# A nanobody on a carboxymuconolactone decarboxylase family protein, loop by loop

## The starting pose

The target is a carboxymuconolactone decarboxylase family protein from Actinomycetes; the sequence shown may be one domain of it.

Target: MDADRSERLGDIADDQLTDTQRTAIQRIVSGPRGGIAGPFVPLLRSPDLMNHLQAVGAFLRFQSSLPSQAIEVAVLAVARHWDQQFEWGHHHPLAVESGVPLSVIDEIEQRQRPTSGPEALAVTWDCATMMLDTGELDDATYDAGLAVLTEQGLVELIVTVGYYTTLAFVMNVAHTPAPPGPRLTIDRPSRARLCTNFGR

The binder is a nanobody, a single antibody domain that reads its target mainly through three loops, CDR1 to CDR3.

Starting design: QVQLVESGGGLVQAGGSLRLSCAASGITVEYYHMGWYRQAPGKERELVAGIFPGHSITYYADSVKGRFTISRDNAKNTVYLQMNSLKPEDTAVYYCAATKYDDGEKRYWGQGTQVTVSS

A model of the two together, with the target as the first chain:
């Protein structure tokens, strides 16, 4: 059903790209990413903003003090929370490649605390999901996150959760097609379809 | 095992045209960021053209814009570079590359095909 939704803010014909858009694309493809897709298709409509966002993402992916496993657990938690199929499908194999156990990924998909793997990943999941659910960390979760991640790691985790939430919003609004590969199981109705606040 | 095999290079006079092909195996070109790069003697490898995975958005180096066209044939798992109005400055080894969408260190390279443009 979600795969049947028409893409918004989708393809731009080559002869319709502006000089600013072409420059923004060239900056990304000449950098550490080497290429782009997914959220950058809709983001091309604001090419300068796109480049600021991609620079944040490149730091989180390639220069973060967090282990890759922690980043990928946080990204998968964000993707599960927002039912974002592109983020899930793209990051599921990245999580596996970084050494996240499949059992941990399965627990995240089922919205369960991932107790089948290292405690550091479970604490990472606790921080990510509490922020997603409440917008903050209680004292116990903050203290556990600090102990496992350090101050720098915790700040980078907070930004990771926010950054991938931003990308999830972009792609959920744009109906960005997911890549082939792993998909989230649809386990609840769309939040937008459940909203009955007519006249807002 | 991923393989990218370029073909179509050769010697051509200035103003002429060539079409390069990159046949891929071990990956599906539709789902990778496919690109053409070139390296002239004594210079660093530079991006020439690319095409977004899953979309038709393409991009080009300023030096080739309007003269070169990248395209993708998903049924043949092949990417093309149509090179028109060739100049001696286009002389280089041309490489096909496949990148997982957001990690330039996970890029696959072909062996390259020589293009020589004589004046």
């Amino acid at each position: 059903m979600d795969a049947d939704r028409s893409e918004r803010l989708g393809d731009i014909a080559d002869d319709q790209l502006t000089d600013t858009q072409r420059t923004a694309i060239q900056r990304i493809v000449s950098g550490p990413r080497g290429g782009i897709a997914g959220p950058f298709v809709p983001l091309l409509r604001s090419p300068d903003l796109m480049n600021h966002l991609q620079a944040v993402g490149a730091f989180l992916r390639f220069q973060s003090s967090l282990p890759s496993q922690a980043i990928e657990v946080a990204v998968l938690a964000v993707a599960r929370h927002w039912d974002q199929q592109f983020e899930w499908g793209h990051h599921h194999p990245l999580a596996v490649e970084s050494g996240v156990p499949l059992s941990v990924i399965d627990e995240i998909e089922q919205r369960q605390r991932p107790t089948s793997g290292p405690e550091a990943l479970a604490v990472t999941w606790d921080c990510a999901t509490m922020m997603l659910d409440t917008g903050e960390l209680d004292d116990a979760t903050y203290d556990a996150g600090l102990a496992v991640l350090t101050e720098q790691g915790l700040v980078e985790l907070i930004v990771t959760v926010g950054y991938y939430t931003t990308l999830a919003f972009v792609m959920n609004v744009a109906h960005t097609p997911a890549p082939p590969g792993p998909r989230l199981t649809i386990d609840r109705p769309s939040r937008a379809r459940l909203c009955t606040n007519f006249g807002r | 095992q991923v393989q990218l095999v370029e073909s179509g290079g050769g010697l051509v006079q200035a103003g002429g045209s060539l079409r390069l092909s990159c046949a891929a195996s071990g990956i599906t070109v539709e789902y990778y960021h496919m690109g053409w790069y070139r390296q002239a003697p004594g210079k660093e490898r530079e991006l020439v053209a690319g095409i977004f995975p899953g979309h038709s958005i393409t991009y080009y180096a300023d030096s080739v814009k309007g003269r070169f066209t990248i395209s993708r044939d998903n049924a043949k798992n092949t990417v093309y570079l149509q090179m028109n109005s060739l100049k001696p400055e286009d002389t280089a080894v041309y490489y096909c590359a496949a990148t997982k969408y957001d990690d330039g260190e996970k890029r696959y390279w072909g062996q390259g095909t020589q293009v020589t443009v004589s004046s």

Residues are numbered sequentially along each chain. Structures and outcomes alike are computed, not measured: each effect came from comparing how a structure prediction model rated the interfaces.

In the starting model, CDR2 lay across the target's helices. Binder F52 and I57 sat among greasy target residues such as I25, V41 and L44, while H55 and S56 hydrogen-bonded to the target's acidic E7 and D11. CDR1 added Y31 against target P180 and H33 against target G35. CDR3 ran beside the target loop 32–36, pairing backbone to backbone. Its Y101 reached target F40, F86 and H90, and its D102 formed a salt bridge with target R61.

## The acid of CDR3 and the floor of CDR2

Tried D102H in CDR3; binding to the target dropped sharply, per model. In the starting design, D102 paired with target R61 and also hydrogen-bonded to target H90. With histidine there, the model could no longer place the binder with confidence, so no new contacts can be read. A likely reason is the lost negative charge opposite R61. The starting design remained the best design so far.

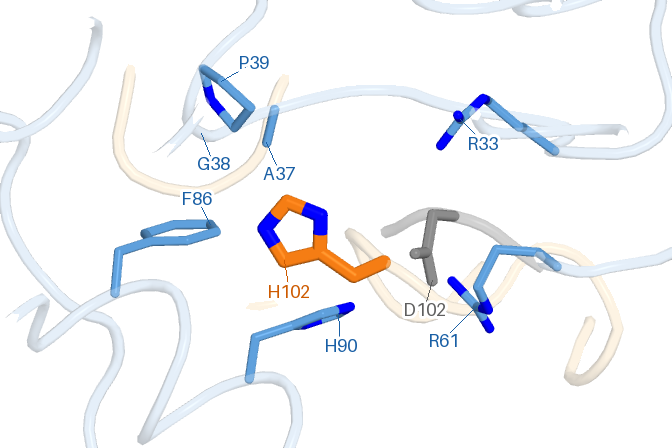
D102H, with the old side chain in gray, the new one in orange and target residues including R61, F86 and H90 in blue, laid onto the earlier design's pose. Throughout, dashed lines are the polar contacts of just the one model drawn; the text follows the consensus of the predictions, so the two can differ.

In the F52S + D102R mutant, recognition of the target was predicted to be far poorer than in the best design so far. F52 had been touching target I25, I36, V41 and L44, and D102 had its salt bridge to target R61. Again the model settled on no trustworthy placement. Arginine at 102 would set positive charge against positive R61, which probably hurt, though this mutant alone cannot separate the two edits. The starting design stayed in place.

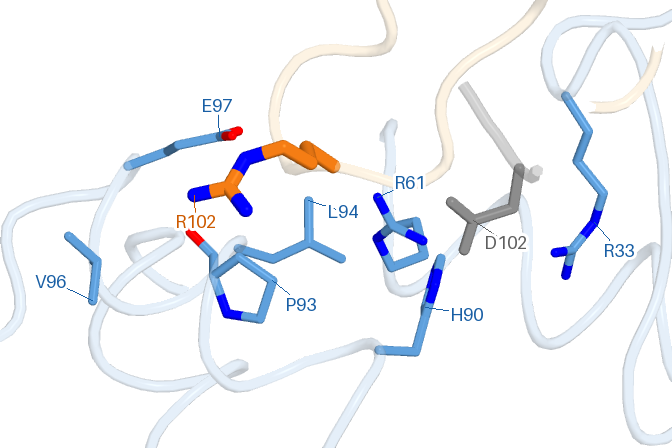
D102R laid onto the earlier design's pose, near target R61, H90 and E97.

With F52S installed by itself, the binder was predicted to prove roughly equivalent to the best design so far. Small, polar serine kept only the contact with target I36. Neighbors shifted: I57 reached target I25 and Y59 reached target Q26, while S56 lost its side-chain hydrogen bond to target D11. Those new greasy contacts may have offset the missing ring. The result also points to D102R as the main fault in the previous mutant. F52S was not kept.

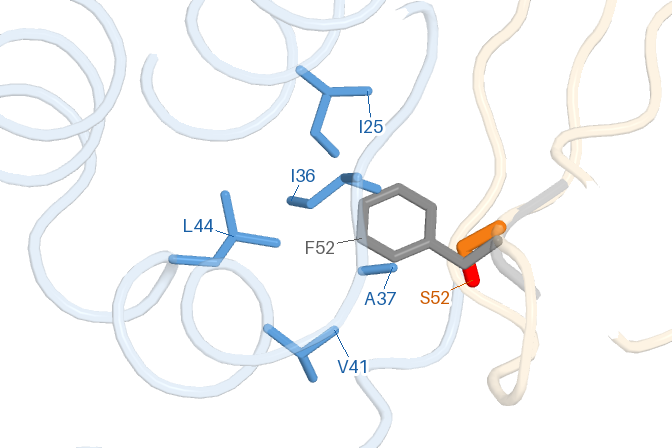
F52S beside target I25, I36, V41 and L44.

## The tip of CDR2

The G54M mutant probably bound more strongly than the best design so far, according to the prediction. G54 has no side chain, and it had made no steady contact with the target. Methionine lay against target P177, A178 and P179, while binder Y31 gained P179 and H55 gained P177. The inference is simple: a flexible, greasy side chain suits this proline-rich stretch. As the only edit, G54M can take the credit, and it was kept in the new best design so far.

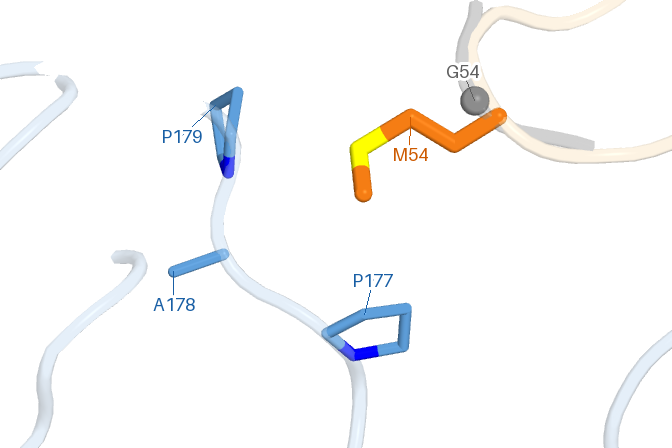
G54M beside target P177, A178 and P179.

When introduced into this binder, F52I + S56Y had about no effect on predicted binding to the target. I52 kept target I36 but gave up the I25 and V41 that F52 had touched. Y56 kept the backbone hydrogen bond to target D11, and exchanged S56's side-chain hydrogen bond for contact with the same residue. H55 also came to touch target G10. Gains and losses may have cancelled, but the pair doesn't show what either edit did alone. The G54M design stayed the best so far.

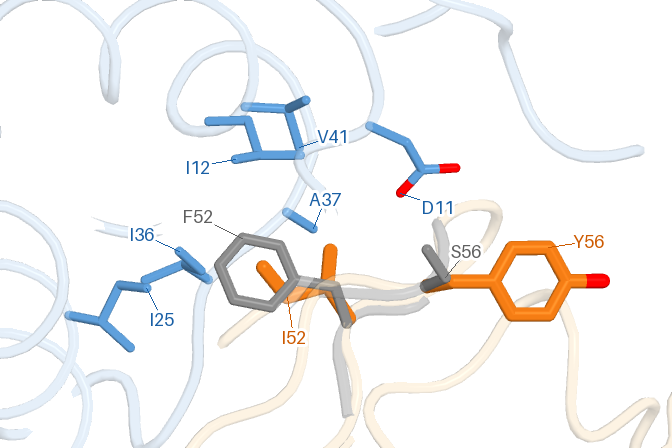
F52I + S56Y, near target D11, I25, I36 and V41.

## The heart of CDR3 and the side of CDR1

As far as binding the target goes, Y101L + D102N + D103Y was predicted to be strongly detrimental. In the G54M model, Y101 touched target H90, P93 and L94 and its backbone hydrogen-bonded to R61 and H90. D102 made only loose contacts here, and D103 paired with target R33 through the backbone. The mutant had no reliable modelled placement. Losing the acid near target R61 may have contributed, but three edits share the blame. The G54M design remained the one to beat.

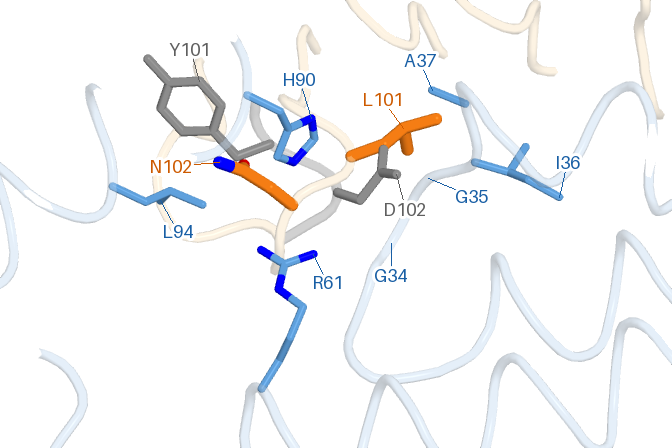
Y101L + D102N laid onto the earlier design's pose, near target I36, R61, H90 and L94.

Tried H33N + F52I; binding to the target rose, per model. H33 had only rested against target G35. N33 kept that contact and added a side-chain hydrogen bond to the backbone of target I36. I52 again touched I36 alone, and neighboring I57 lost target I12. The small polar asparagine probably helped by making that hydrogen bond, but the share due to F52I is unresolved. Both edits joined G54M in the new best design so far.

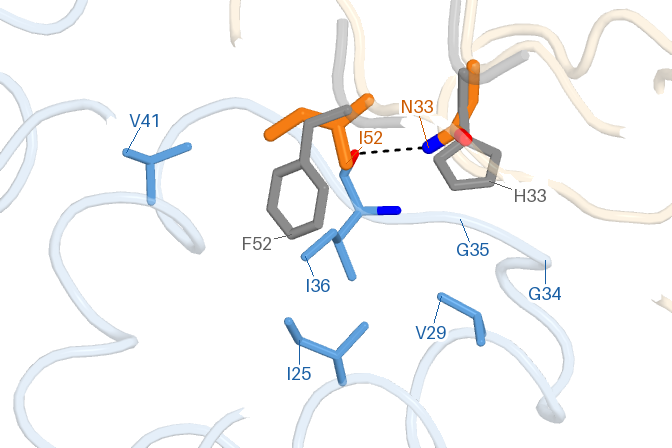
H33N + F52I, near target G34, G35 and I36.

In the Y59L + Y101R mutant, recognition of the target was predicted to be far poorer than in the best design so far. Y59 had lain against target I25 and V29, and Y101 had bridged to R61 and H90 through its backbone. The model found no dependable position for the mutant. Arginine may have brought unwelcome positive charge near target R61; what Y59L contributed can't be told. Neither edit was retained.

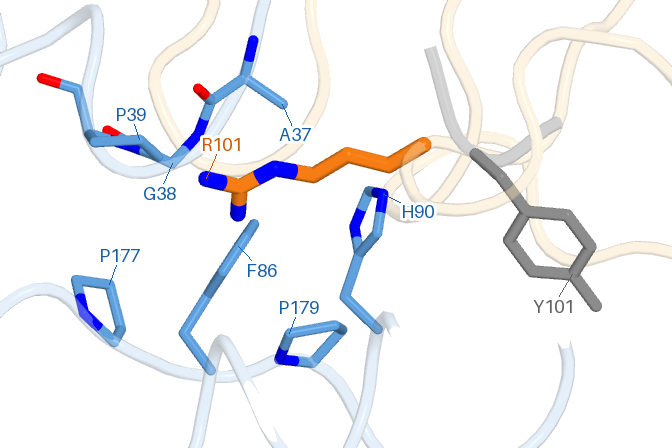
Y101R laid onto the earlier design's pose, near target F86, H90 and P177.

## The far end of CDR3 and the edge of CDR2

With E105D installed, the binder was predicted to prove about equivalent to the best design so far. This CDR3 position had no steady contact with the target before the edit and none after it. Aspartate keeps glutamate's negative charge on a shorter side chain, so little change would be expected. The best design so far kept E105.

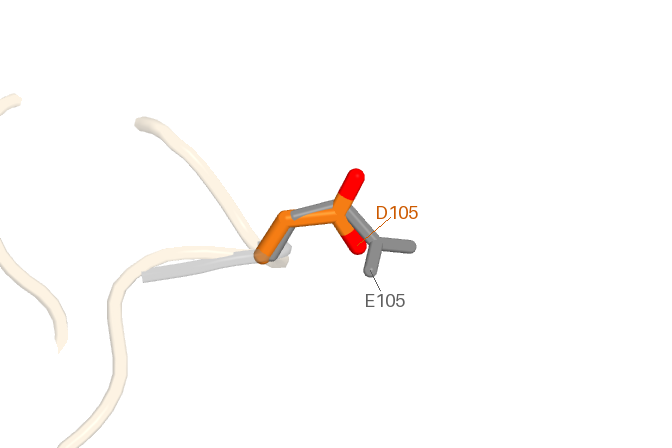
E105D, with no target residue close enough to be drawn.

The Y31W + Y59E mutant probably bound far less strongly than the best design so far, by the model's reckoning. W31 held target P179 and P180 and added A178. E59 kept V29 but lost I25, and nearby Y60 lost its backbone hydrogen bond to target Q26. A negative charge probably sits poorly beside greasy I25 and V29, though Y31W was never tested apart from it. Both tyrosines stayed in the best design so far.

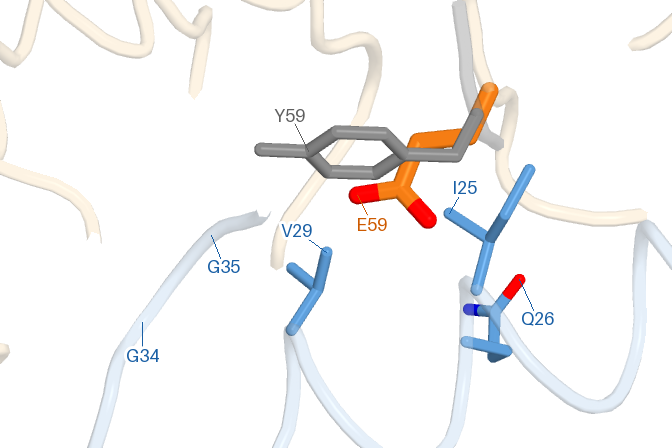
Y59E, near target I25, Q26 and V29.

When introduced into this binder, D103R had about no effect on predicted binding to the target. The backbone pairing with target R33 survived. The arginine side chain left target F62, touched L94 and formed a salt bridge with E97, a sensible match of opposite charges. Meanwhile Y101 lost its backbone hydrogen bond to target R61 and its contacts with P93 and L94, which may have offset the gain. D103 was left as it was.

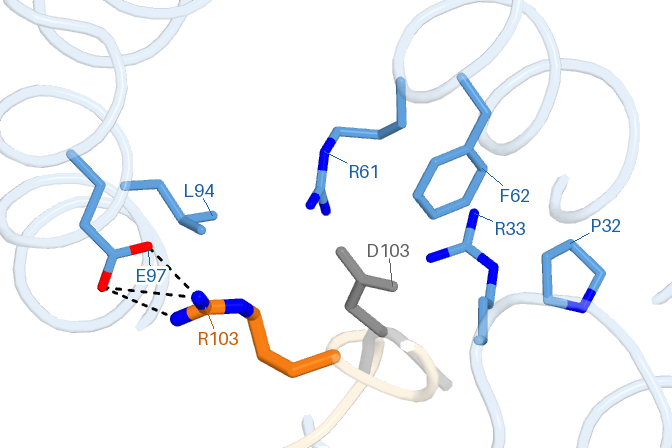
D103R, near target R33, F62, L94 and E97.

## Where the three loops meet the 33–37 stretch

As far as binding the target goes, S56Y + T99N + Y101W was predicted to be beneficial. Y56 kept its backbone hydrogen bond to target D11 and lay against that residue. N99 gained a side-chain hydrogen bond to the backbone of target G34. W101 paired backbone to backbone with target G35 and touched I36, A37, F40, F86 and H90. Tryptophan's large aromatic surface plausibly suits that mostly greasy group, but the gain belongs to all three edits together. They joined G54M, H33N and F52I in the new best design so far.

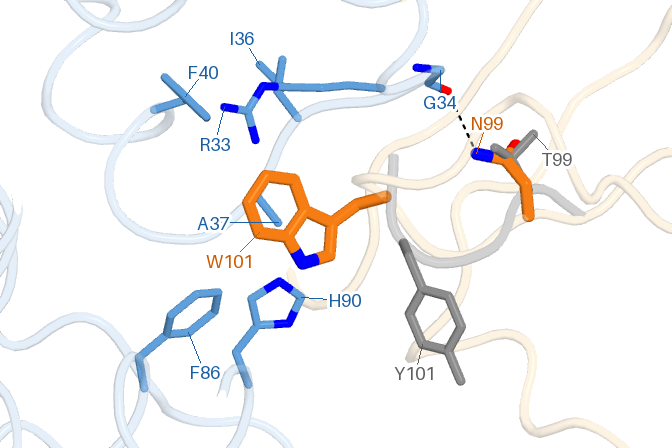
T99N + Y101W, with the old binder laid onto the new pose, near target G34, I36, F40 and F86.

Tried P53S + Y56I; binding to the target dropped sharply, per model. S53 lost P53's contact with target A37. I56 kept both the backbone hydrogen bond and the contact with target D11, while H55 swapped its hydrogen bond from target E7 to D11. Replacing greasy proline with polar serine may have cost something, but these contacts don't fully explain so large a fall. Position 53 stayed proline and 56 stayed tyrosine.

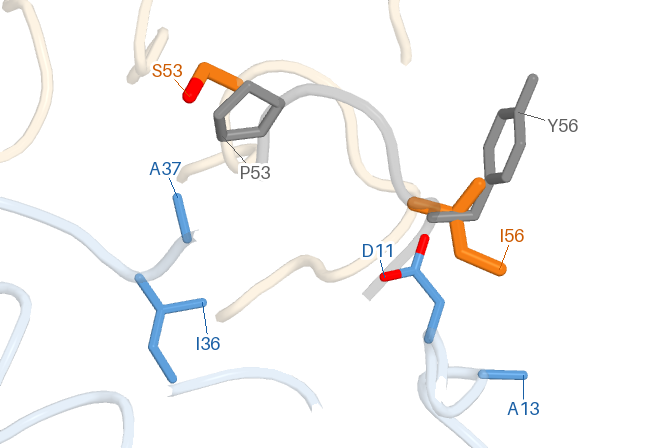
P53S + Y56I, near target D11, I36 and A37.

In the N33H + Y56T + W101Y mutant, recognition of the target was predicted to be poorer than in the best design so far. H33 kept the side-chain hydrogen bond to the backbone of target G34, T56 added one to D11, and Y101 touched the same target residues as W101. The listed contacts therefore don't explain the drop. Tyrosine's smaller aromatic surface is one possible cause. The best design so far stood unchanged.

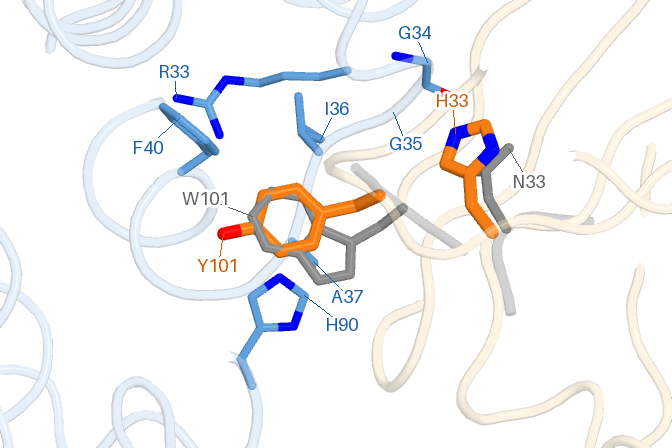
N33H + W101Y, near target G34, G35, I36 and F40.

## Edits spread across the loops

With I52W + Y59R + D102Y installed, the binder was predicted to prove far inferior to the best design so far. I52 had touched target I36, Y59 had covered I25 and V29, and D102 had its salt bridge to R61. The model offered no believable pose for the mutant. Loss of the negative charge facing R61 is a likely contributor, but the other two edits can't be cleared. None of the three was kept.

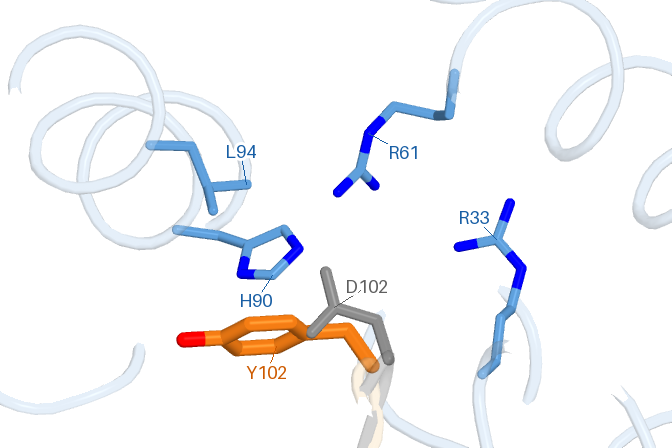
D102Y, near target R33, R61 and H90.

The Y31W + N33D + Y56W mutant probably bound less strongly than the best design so far, on the model's estimate. W31 still touched target P180, and W56 kept both of Y56's links to D11. D33 exchanged the hydrogen bond to the backbone of target G34 for one to that of I36. Contacts were mostly kept or even gained, so they don't account for the drop. A new negative charge with no positive partner at 33 may have mattered. The best design so far was again unchanged.

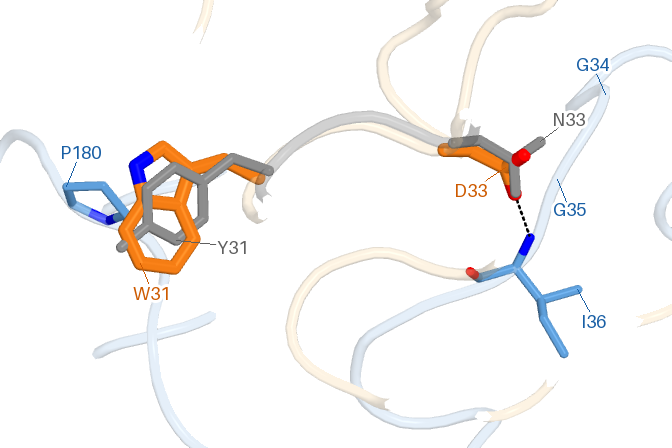
Y31W + N33D, near target G34, G35, I36 and P180.

## The finished interface

The overall best was therefore the design carrying H33N, F52I, G54M, S56Y, T99N and Y101W, predicted to bind far better than the starting design.

Final design: QVQLVESGGGLVQAGGSLRLSCAASGITVEYYNMGWYRQAPGKERELVAGIIPMHYITYYADSVKGRFTISRDNAKNTVYLQMNSLKPEDTAVYYCAANKWDDGEKRYWGQGTQVTVSS

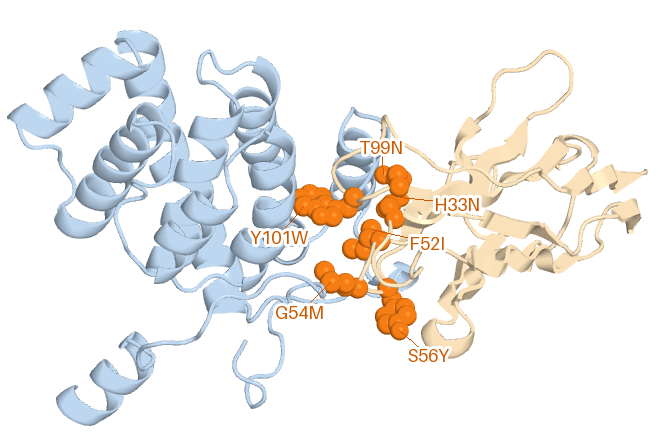
The whole final complex, with the target in pale blue, the binder in pale orange and the side chains that differ from the start as orange spheres.

## What this target wants from a binder

The predictions favor a negative charge at binder position 102, facing target R61. Histidine alone gave a large predicted loss, and arginine, asparagine and tyrosine each appeared in mutants that fell just as far. Aspartate is the one to keep.

At 101, they favor a broad aromatic against target I36, A37, F40, F86 and H90. Tryptophan came with a gain, while leucine and arginine came with large losses, always alongside other edits. At 54, greasy methionine against target P177, A178 and P179 is the clearest single improvement.

Small polar asparagines at 33 and 99 look well suited to the exposed backbone around target G34, though neither was tested alone. Tyrosine at 59, beside target I25 and V29, seems worth keeping: leucine, glutamate and arginine all appeared in mutants that fell far, again in company. Proline at 53 and tyrosine at 56 deserve the same cautious respect.

Other positions look more forgiving. Position 52 accepted serine alone, and isoleucine in combinations, with little sign of harm. D103R and E105D changed little. What to avoid, on these predictions, is losing the acid at 102, placing charge beside the greasy helix residues, and trusting contact lists alone, since some mutants kept their contacts and were still predicted to bind less well.